Mutating a nanobody against bacterial very short patch repair endonuclease

Target, very short patch repair endonuclease: MADIISPEQRSALMSRIRGKNTKPEQLVRRGLFSKGFRFRLHDTKLSGKPDLVFPKYRTVLFVNGCFWHGHNCILFRMPSTNRAFWETKIKRNRENDASNIALLAAEGWKVITLWECAIRGKDDQDVSTVLDLLAELIRENSTEKVMSIAGQQRGSK

Starting nanobody, numbered sequentially along the chain: QVQLQESGGGLVQPGGSLRLSCTASESDFNINIMGWYRQISGKERELVARIRLESGDTDYSDSVKGRFTITRDNTKNTVYLQMNSLKRGDTAVYYCNAIRYFTGYGLEIWGQGTQVTVSS

A model of the two together, with the target as the first chain:
Amino acid sequence: MADIISPEQRSALMSRIRGKNTKPEQLVRRGLFSKGFRFRLHDTKLSGKPDLVFPKYRTVLFVNGCFWHGHNCILFRMPSTNRAFWETKIKRNRENDASNIALLAAEGWKVITLWECAIRGKDDQDVSTVLDLLAELIRENSTEKVMSIAGQQRGSK
Amino acid sequence: QVQLQESGGGLVQPGGSLRLSCTASESDFNINIMGWYRQISGKERELVARIRLESGDTDYSDSVKGRFTITRDNTKNTVYLQMNSLKRGDTAVYYCNAIRYFTGYGLEIWGQGTQVTVSS
């Protein structure tokens, strides 16, 4: 997709939203806010307390850490110590994620998951591209879709 | 934008066959991989089969190798899952999945799911 803003404008946007040690969810919030989105945070009335809720677009966004949610990617490694505990914990988290997504979709929400690996360790151009895609997906006139955005997956060829 | 439309689920006896289909709409969206995952009640969603649309290369889970076959019809943006020799353990909700790769990331889209029940 061709970029409708100049490289200089993109660089200025990224400098406004990316600070030292900015966590992925803060980067996403700042980026989407800069694009004109308004949203609620962690709505407790919705399954899974999605990180961002966009009522105008009937859309929820989860910004998931790859370790905590057991995402099969380069950012995830099962710990060698206390392995049984972590296997059980991560399995439960994945089961809860699946259940929450299913409930949200059944209630008519569009559900987007952004995996940490899509933005962590990426340069400003790549992050800006992901934010543009997120904005496009949120604005789509579609319902009950379940989608995710991930970085390069383990075993990807 | 891509929407996935699934069909073909239902009730079948052990040893029987079913054919699932999944069509991707909005053909201006270049899809790299399509496939099927399933969720057996009480378990995590697991890969069943997937196919790279350009090359035709396939992957199958060990549990379905030799019984299930994924095929494509690129002219209809459709993939099919032929499920033969069905077992009670194949009972699950089957979800169509599509992936488009970009430089550095991938977009993954899921269908709503279709129930397959293997019971006498």
């Amino acid at each position: 997709m061709a970029d409708i803003i100049s490289p200089e404008q993109r660089s200025a946007l990224m400098s406004r939203i990316r600070g030292k040690n900015t966590k992925p969810e803060q980067l996403v919030r700042r980026g989407l806010f800069s694009k004109g989105f308004r949203f609620r945070l962690h709505d407790t009335k919705l399954s899974g307390k999605p990180d961002l809720v966009f009522p105008k677009y009937r859309t929820v966004l989860f910004v998931n850490g790859c370790f905590w949610h057991g995402h099969n990617c380069i950012l995830f490694r099962m710990p060698s110590t206390n392995r049984a505990f972590w296997e059980t914990k991560i399995k439960r988290n994945r089961e809860n994620d699946a259940s929450n997504i299913a409930l949200l979709a059944a209630e008519g929400w569009k559900v987007i998951t952004l995996w940490e690996c899509a933005i962590r360790g990426k340069d400003d151009q790549d992050v800006s591209t992901v934010l543009d895609l997120l904005a496009e997906l949120i604005r789509e006139n579609s319902t009950e879709k379940v989608m995710s955005i991930a970085g390069q997956q383990r075993g990807s060829k | 934008q891509v929407q996935l439309q699934e069909s073909g689920g239902g009730l079948v006896q052990p040893g029987g066959s079913l054919r699932l289909s999944c069509t991707a709409s909005e053909s201006d969206f270049n899809i790299n991989i399509m496939g099927w995952y399933r969720q057996i009640s009480g378990k995590e969603r697991e890969l069943v089969a997937r196919i790279r649309l350009e090359s035709g290369d396939t992957d199958y889970s060990d549990s379905v190798k030799g019984r299930f076959t994924i095929t494509r019809d690129n002219t209809k943006n459709t993939v099919y899952l032929q499920m033969n020799s069905l077992k009670r353990g194949d009972t699950a909700v089957y979800y169509c999945n599509a992936i488009r790769y970009f430089t550095g990331y991938g977009l993954e889209i899921w269908g709503q799911g279709t129930q397959v029940t293997v019971s006498s």

All structures and binding outcomes here are computed predictions, not measurements.

1. The first design combines p.Leu107Asp and p.Glu108Gly in CDR3. Leu107 grazes the target's Leu137, Met147, Ser148 and Ile149, while Glu108 hydrogen-bonds to target Ser148 through both backbone and side chain. Predicted affinity is far lower than for the starting nanobody, and no reliable bound pose emerges. A charge beside hydrophobic residues and a flexible glycine in a backbone-paired segment could each be responsible.

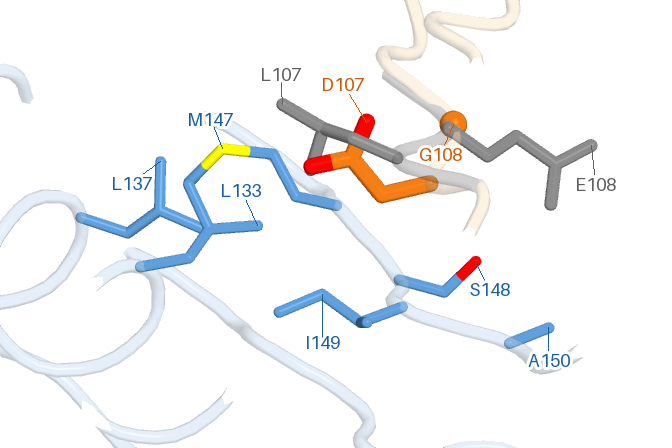
Mutations p.Leu107Asp and p.Glu108Gly overlaid on the earlier pose near target Leu137, Met147, Ser148 and Ile149, with old side chains gray, new ones orange and target residues blue. These views use one predicted model apiece and draw its polar contacts as dashes; the discussion ignores those that don't recur across predictions.

2. Next come p.Tyr105Phe and p.Glu108Phe, again on the starting sequence. CDR3's Tyr105 rests against the target's Thr129, Val130, Leu133 and Ile149, and Glu108 holds target Ser148. The pair gives much lower predicted affinity. The binding mode is too uncertain to read contacts from, but removing a hydroxyl at 105 is chemically mild, so trading the acid at 108 for a ring seems the likelier cause.

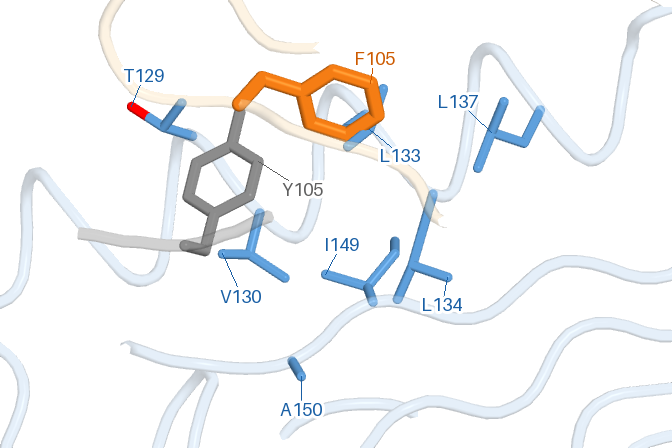
Mutation p.Tyr105Phe overlaid on the earlier pose among target Thr129, Val130, Leu133 and Ile149.

3. This design puts rings at adjacent positions with p.Leu107Phe and p.Glu108His. They replace the leucine lying lightly against target Leu137 and the glutamate bonded to target Ser148. Again, predicted affinity falls far below the start, with no dependable complex. Phenylalanine preserves hydrophobicity and histidine can hydrogen-bond, so shape or the lost negative charge may be what matters.

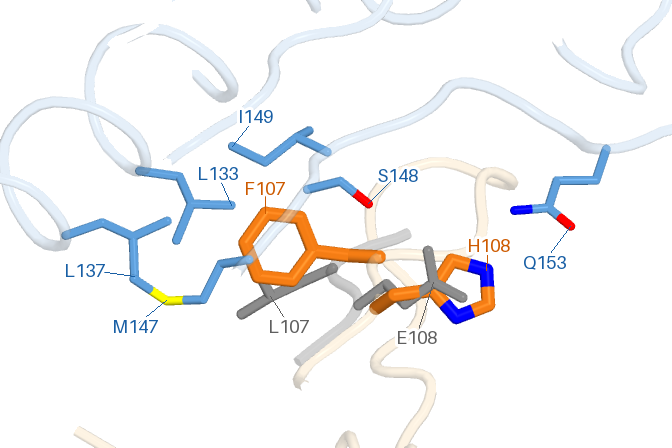
Mutations p.Leu107Phe and p.Glu108His overlaid on the earlier pose beside target Leu133, Leu137, Met147 and Ser148.

4. Here the mutations are p.Gly104Ser and p.Glu108Trp. Gly104, in CDR3, uses its backbone to hydrogen-bond to target Lys122, while Glu108 pairs with target Ser148. The result is far lower predicted affinity and an unresolved pose. Glycine allows backbone angles that are costly for serine, and tryptophan is bulky and uncharged, so either mutation might disturb the loop.

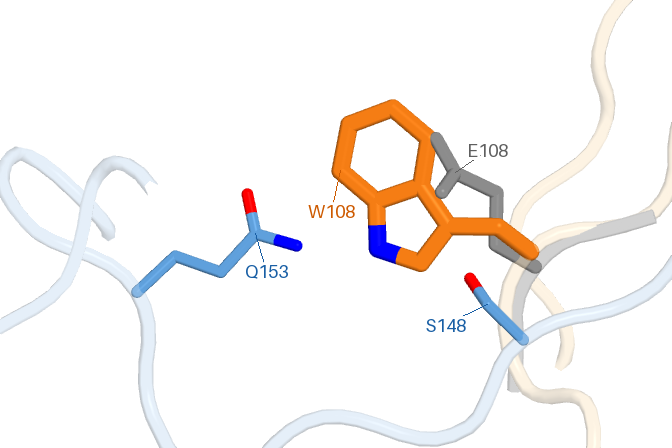
Mutation p.Glu108Trp overlaid on the earlier pose next to target Ser148 and Gln153.

5. Now p.Glu108His is paired with p.Ile109Leu. Beside the bonds from Glu108 to target Ser148, CDR3's Ile109 leans on target Met147. Predicted affinity is much lower here too, and the nanobody cannot be placed with confidence. Every design so far has removed the acid at 108, which makes it a suspect, although isoleucine also suits an extended backbone better than leucine does.

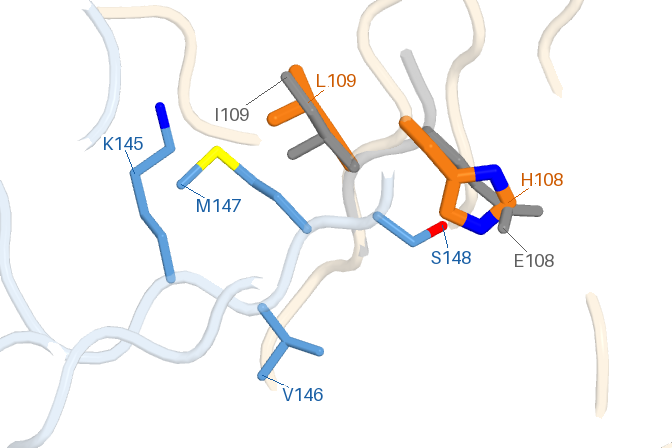
Mutations p.Glu108His and p.Ile109Leu overlaid on the earlier pose along target Lys145, Val146, Met147 and Ser148.

6. This design changes the residues flanking Glu108, with p.Leu107Trp and p.Ile109Met. Leu107 brushes the hydrophobic surface around target Leu137 and Ile149, and Ile109 contacts target Met147. A large drop in predicted affinity follows, without a trustworthy pose. Keeping Glu108 is therefore not enough. Tryptophan may be too big for a site whose light contacts could be mistaken for spare room.

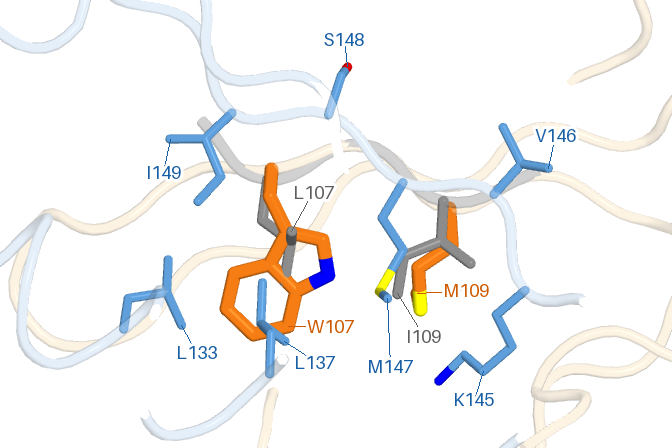
Mutations p.Leu107Trp and p.Ile109Met overlaid on the earlier pose near target Leu133, Leu137, Met147 and Ile149.

7. With p.Leu107Phe and p.Glu108Ala, the leucine near target Leu137 grows and the glutamate bonded to target Ser148 shrinks. Predicted affinity ends up far lower, so the starting nanobody remains the best design so far. No clear binding mode is found. Alanine should not crowd anything at 108, which points toward the missing acid, the ring at 107, or both.

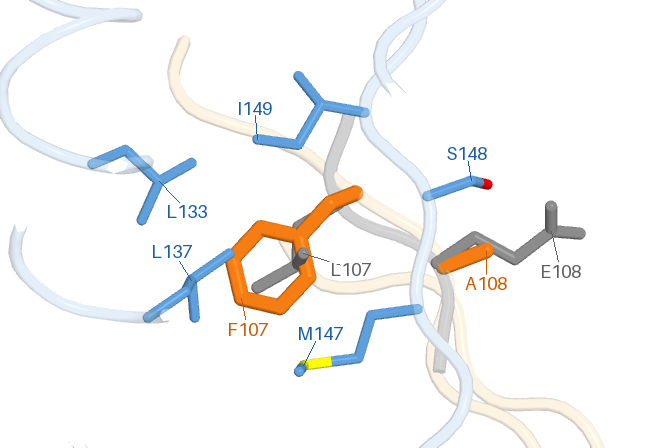
Mutations p.Leu107Phe and p.Glu108Ala overlaid on the earlier pose by target Leu137, Met147, Ser148 and Ile149.

8. The next pair is p.Asp28Lys in CDR1 and p.Gly106Glu in CDR3. Asp28 has no persistent target contact, and Gly106 makes a backbone-to-backbone hydrogen bond with target Ala150. Predicted affinity is higher, making this the best design so far, and both mutations carry forward. Glu106 keeps that bond and also packs against Ala150. Lys28 finds no stable partner here, and the bond from the binder's Gly104 to target Lys122 disappears. A side chain at 106 may steady the paired backbone, but the charge reversal at 28 could also contribute.

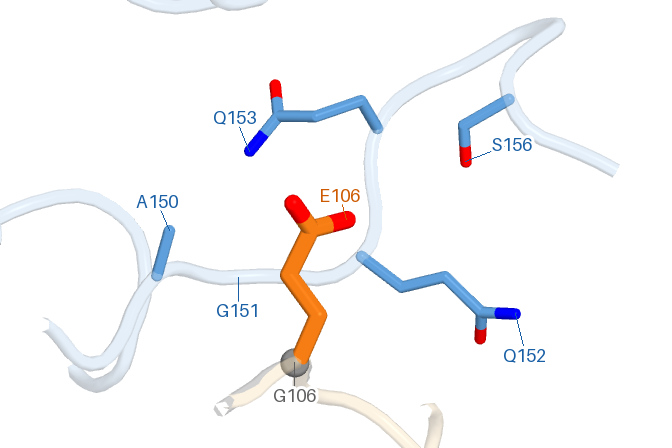
Mutation p.Gly106Glu beside target Ala150, Gly151, Gln152 and Gln153.

9. On that new background come p.Tyr101Glu and p.Glu106Ser. CDR3's Tyr101 only skims target Ser156, while Glu106 bonds to and rests on target Ala150. Predicted affinity is about the same, and neither mutation is kept. Glu101 still skims Ser156, and Ser106 retains the backbone bond but loses the packing. Elsewhere, the binder's Gln1 picks up target Asn141 and Ser142, and its Gly104 regains target Lys122. Position 106 apparently does not require glutamate, though these gains could mask a loss.

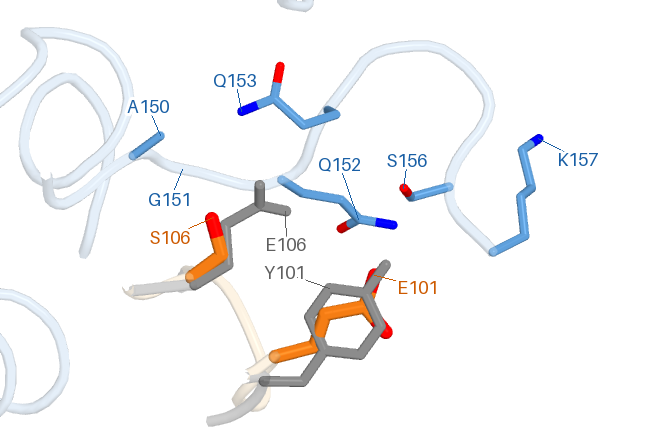
Mutations p.Tyr101Glu and p.Glu106Ser near target Ala150, Gln152, Gln153 and Ser156.

10. This design carries p.Arg52Pro in CDR2 and p.Ile109Glu. Arg52 hydrogen-bonds to the backbone of target Ser156 but sits near the like-charged target Lys157, and Ile109 lies against target Glu144 and Met147. There is little change in predicted affinity, so design 8 stays. Pro52 has no lasting contact, while Glu109 still packs on Met147 and forms a salt bridge with target Lys145. The binder's Tyr101, Phe102 and Tyr105 also gain contacts with target Gln152, Leu133 and Ala118, respectively. Gains and losses may cancel, and position 109 evidently can accommodate a charge.

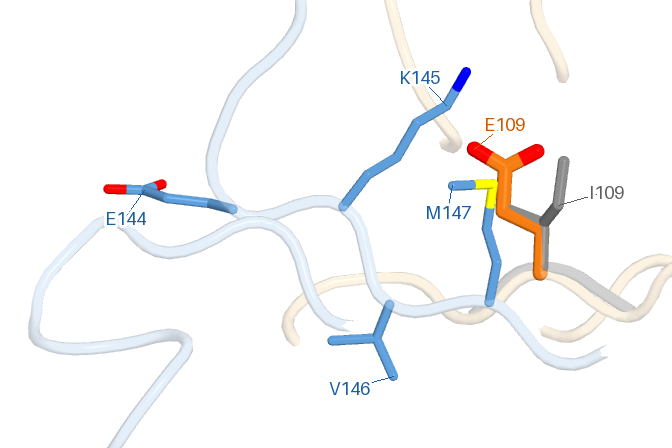
Mutation p.Ile109Glu alongside target Glu144, Lys145, Val146 and Met147.

11. Two mutations seen earlier now meet, p.Tyr101Glu and p.Tyr105Phe. Tyr101 is marginally in touch with target Ser156, whereas Tyr105 sits against target Thr129, Val130, Leu133 and Ile149. Together they yield higher predicted affinity, and both enter the best design so far. Phe105 keeps the same neighbors, and Glu101 has no consistent contact. The binder's Phe102 now reaches target Leu133 and its Gly104 bonds to target Lys122 again, while its Glu106 stops packing on target Ala150. A ring without a hydroxyl plausibly suits this mostly hydrophobic patch, though neither mutation is isolated. The result also strengthens the suspicion that position 108 caused the drop in design 2.

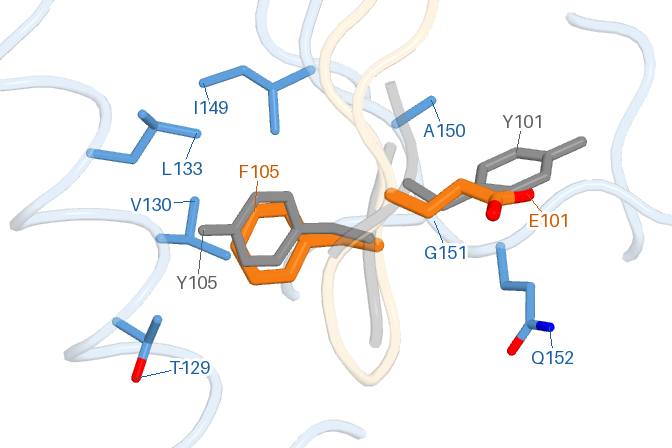
Mutations p.Tyr105Phe and p.Tyr101Glu with target Thr129, Val130, Leu133, Ile149 and Gln152.

12. Three CDR3 mutations arrive together: p.Gly104Tyr, p.Glu106Leu and p.Leu107Phe. Gly104 bonds through its backbone to target Lys122 and Gln152, Glu106 pairs with target Ala150 and touches target Gln153, and Leu107 contacts target Leu137. Compared with design 11, predicted affinity is far lower, and the mutations are dropped. Tyr104 keeps the Gln152 bond but loses the one to Lys122, packing instead on that residue and target Asp126. Leu106 bonds to and packs on Ala150, and Phe107 spreads across target Leu133, Leu137 and Met147. The added packing does not explain the drop, and strain in a crowded loop is one possibility.

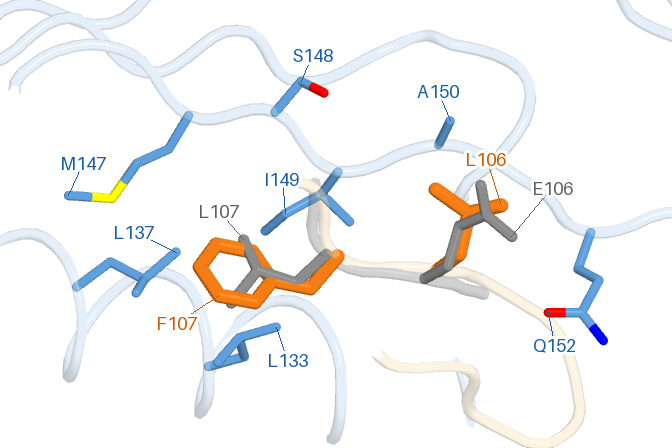
Mutations p.Glu106Leu and p.Leu107Phe against target Leu133, Leu137, Met147 and Ala150.

13. The next design combines p.Met34Arg in CDR1 with p.Phe102Tyr and p.Glu108Asp in CDR3. Met34 makes no regular target contact, Phe102 rests on target Leu133, and Glu108 bonds to target Ser148 through backbone and side chain. Predicted affinity comes out higher, so all three join the best design so far. Arg34 makes no regular contact either, Tyr102 stays on Leu133, and Asp108 keeps only the backbone bond. The binder's Gln3 switches its hydrogen bond from target Thr143 to Glu144, its Phe29 gains target Glu140, and its Leu107 gains target Leu133. Credit cannot be divided, but the side-chain bond to Ser148 looks dispensable. Since aspartate is tolerated where uncharged replacements fared badly, the charge at 108 may matter more.

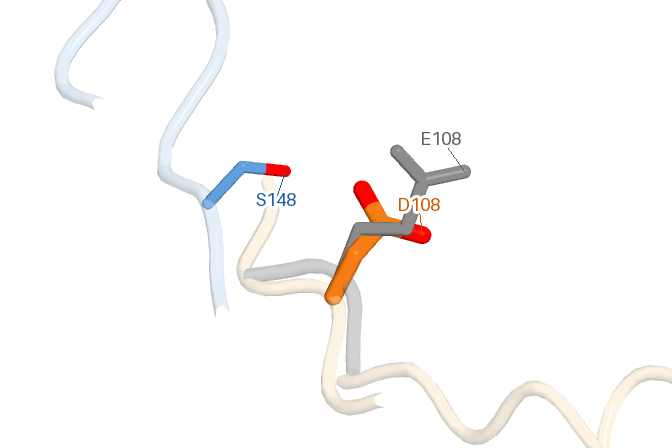
Mutation p.Glu108Asp opposite target Ser148.

14. Now the mutations are p.Asn30Lys in CDR1 and p.Thr58Ala in CDR2, at positions with no sustained target contact. Predicted affinity is lower than for design 13, which stays. Neither new residue engages the target, although the binder's Lys28 and Glu54 gain packing on target Glu136 and Lys157, respectively. The contacts do not account for the decline, which may reflect altered loop shape.

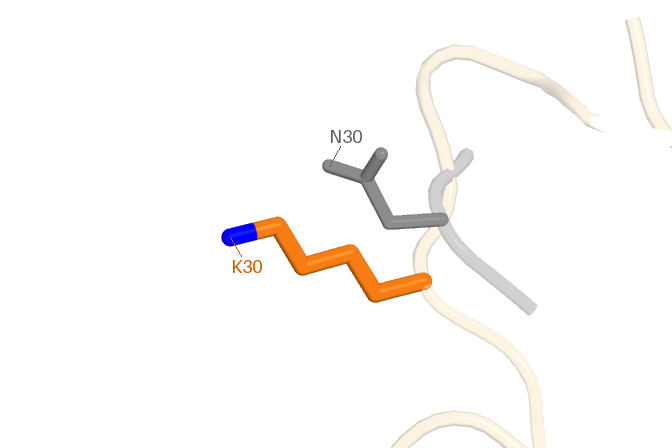
Mutation p.Asn30Lys, with no target residue near enough to draw.

15. This design brings together p.Phe105Val, p.Glu106Leu and p.Ile109Pro. Phe105 covers the patch around target Val130 and Leu133, Glu106 pairs with target Ala150, and Ile109 touches target Glu144 and Met147. The combination has much lower predicted affinity and no credible pose, and is set aside. Valine probably cannot fill the ring's space, and proline may distort the backbone between the bonds to target Ser148 and Val146. Leu106 also appeared in design 12, so any of the three could contribute.

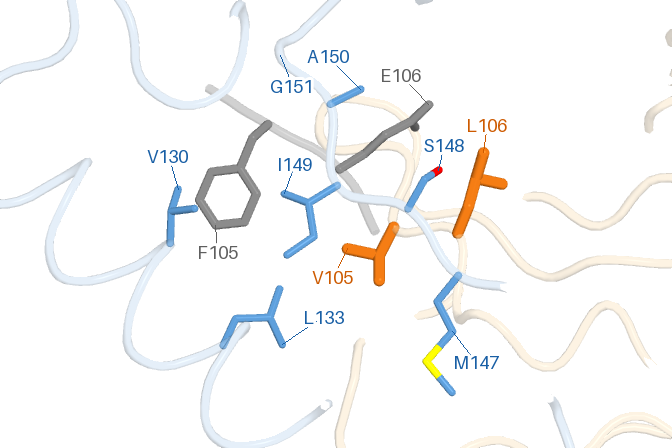
Mutations p.Phe105Val and p.Glu106Leu overlaid on the earlier pose near target Val130, Leu133, Ile149 and Ala150.

16. Next are p.Asn32Asp in CDR1 and p.Arg100Lys in CDR3. Neither original residue holds a lasting contact with the target. The outcome is lower predicted affinity, so design 13 remains in place. The replacements make no such contacts either, leaving the loss unexplained at the interface. Arginine can form more hydrogen bonds than lysine and might support the loop from within the nanobody.

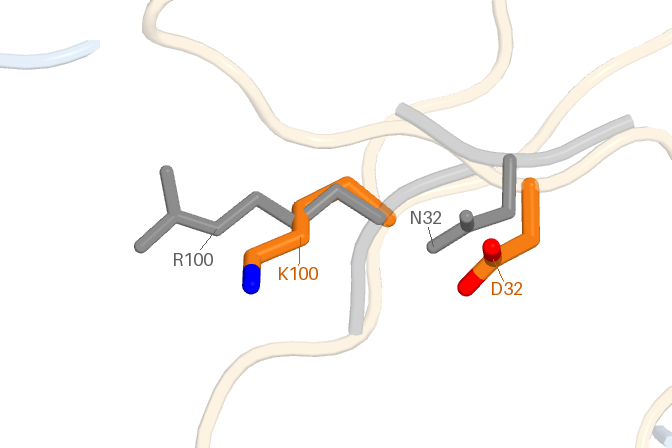
Mutations p.Asn32Asp and p.Arg100Lys, with no target residue close enough to show.

17. Here p.Asn32Asp is paired with its CDR1 neighbor p.Ile31Leu, and neither Ile31 nor Asn32 steadily touches the target. Predicted affinity is essentially unchanged, and the pair is not kept. Leu31 and Asp32 add no stable contacts. This suggests that p.Arg100Lys was the costly mutation in design 16, unless Leu31 offsets a penalty from Asp32.

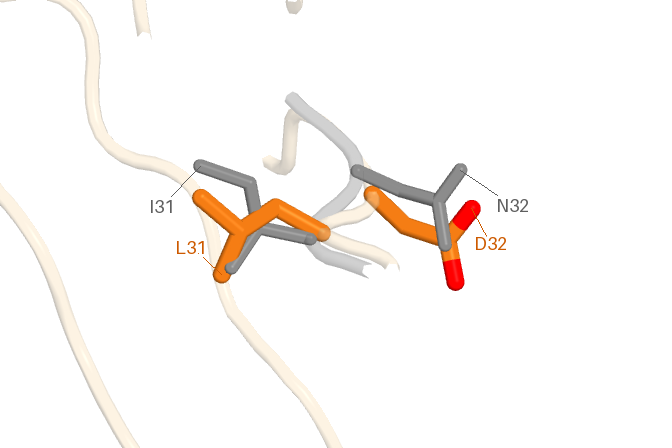
Mutations p.Ile31Leu and p.Asn32Asp, with no target residue within drawing range.

The best design overall is design 13, with far higher predicted affinity than the start and a confidently modeled interface. It carries p.Asp28Lys, p.Met34Arg, p.Tyr101Glu, p.Phe102Tyr, p.Tyr105Phe, p.Gly106Glu and p.Glu108Asp.

Final sequence: QVQLQESGGGLVQPGGSLRLSCTASESKFNINIRGWYRQISGKERELVARIRLESGDTDYSDSVKGRFTITRDNTKNTVYLQMNSLKRGDTAVYYCNAIREYTGFELDIWGQGTQVTVSS

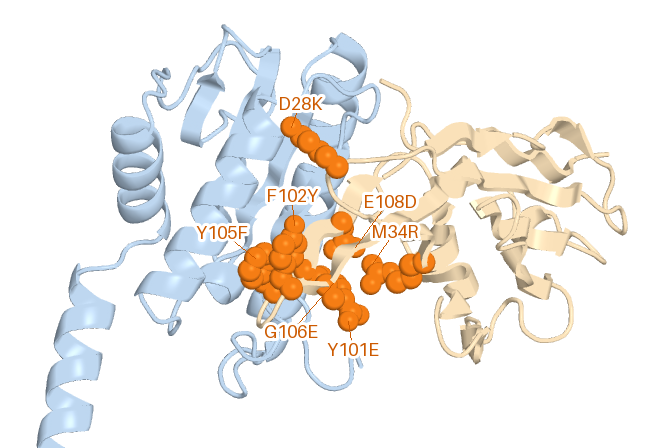
The whole final complex, with the target pale blue, the nanobody pale orange and side chains that differ from the start shown as orange spheres.

For this target, the predictions favor an extended CDR3 paired with the target's strand. The binder's Glu106, Asp108 and framework Trp110 make backbone bonds to target Ala150, Ser148 and Val146, respectively. Position 108 does best with an acid, 106 accepts glutamate or serine, and 109 accepts isoleucine or glutamate against target Met147. Glycine is favored at 104, where its backbone bonds to target Lys122 and Gln152.

Beside the strand, the target's Thr129, Val130, Leu133, Leu137 and Ile149 offer a mostly hydrophobic surface. The predictions favor an aromatic ring at binder position 105, leucine at 107, and further cover from Tyr102 and Phe29. Around the edges of the final model, the binder's Lys28 and Glu44 form salt bridges with target Glu140 and Arg94, respectively, and its N-terminus bonds to target Thr143 and Glu144.

The changes to avoid, as far as these combined mutations can show, are uncharged residues at 108, aromatics or aspartate at 107, side chains at 104, leucine at 106, a small residue at 105 and proline at 109. Arg100 also seems worth keeping, even without a steady target contact.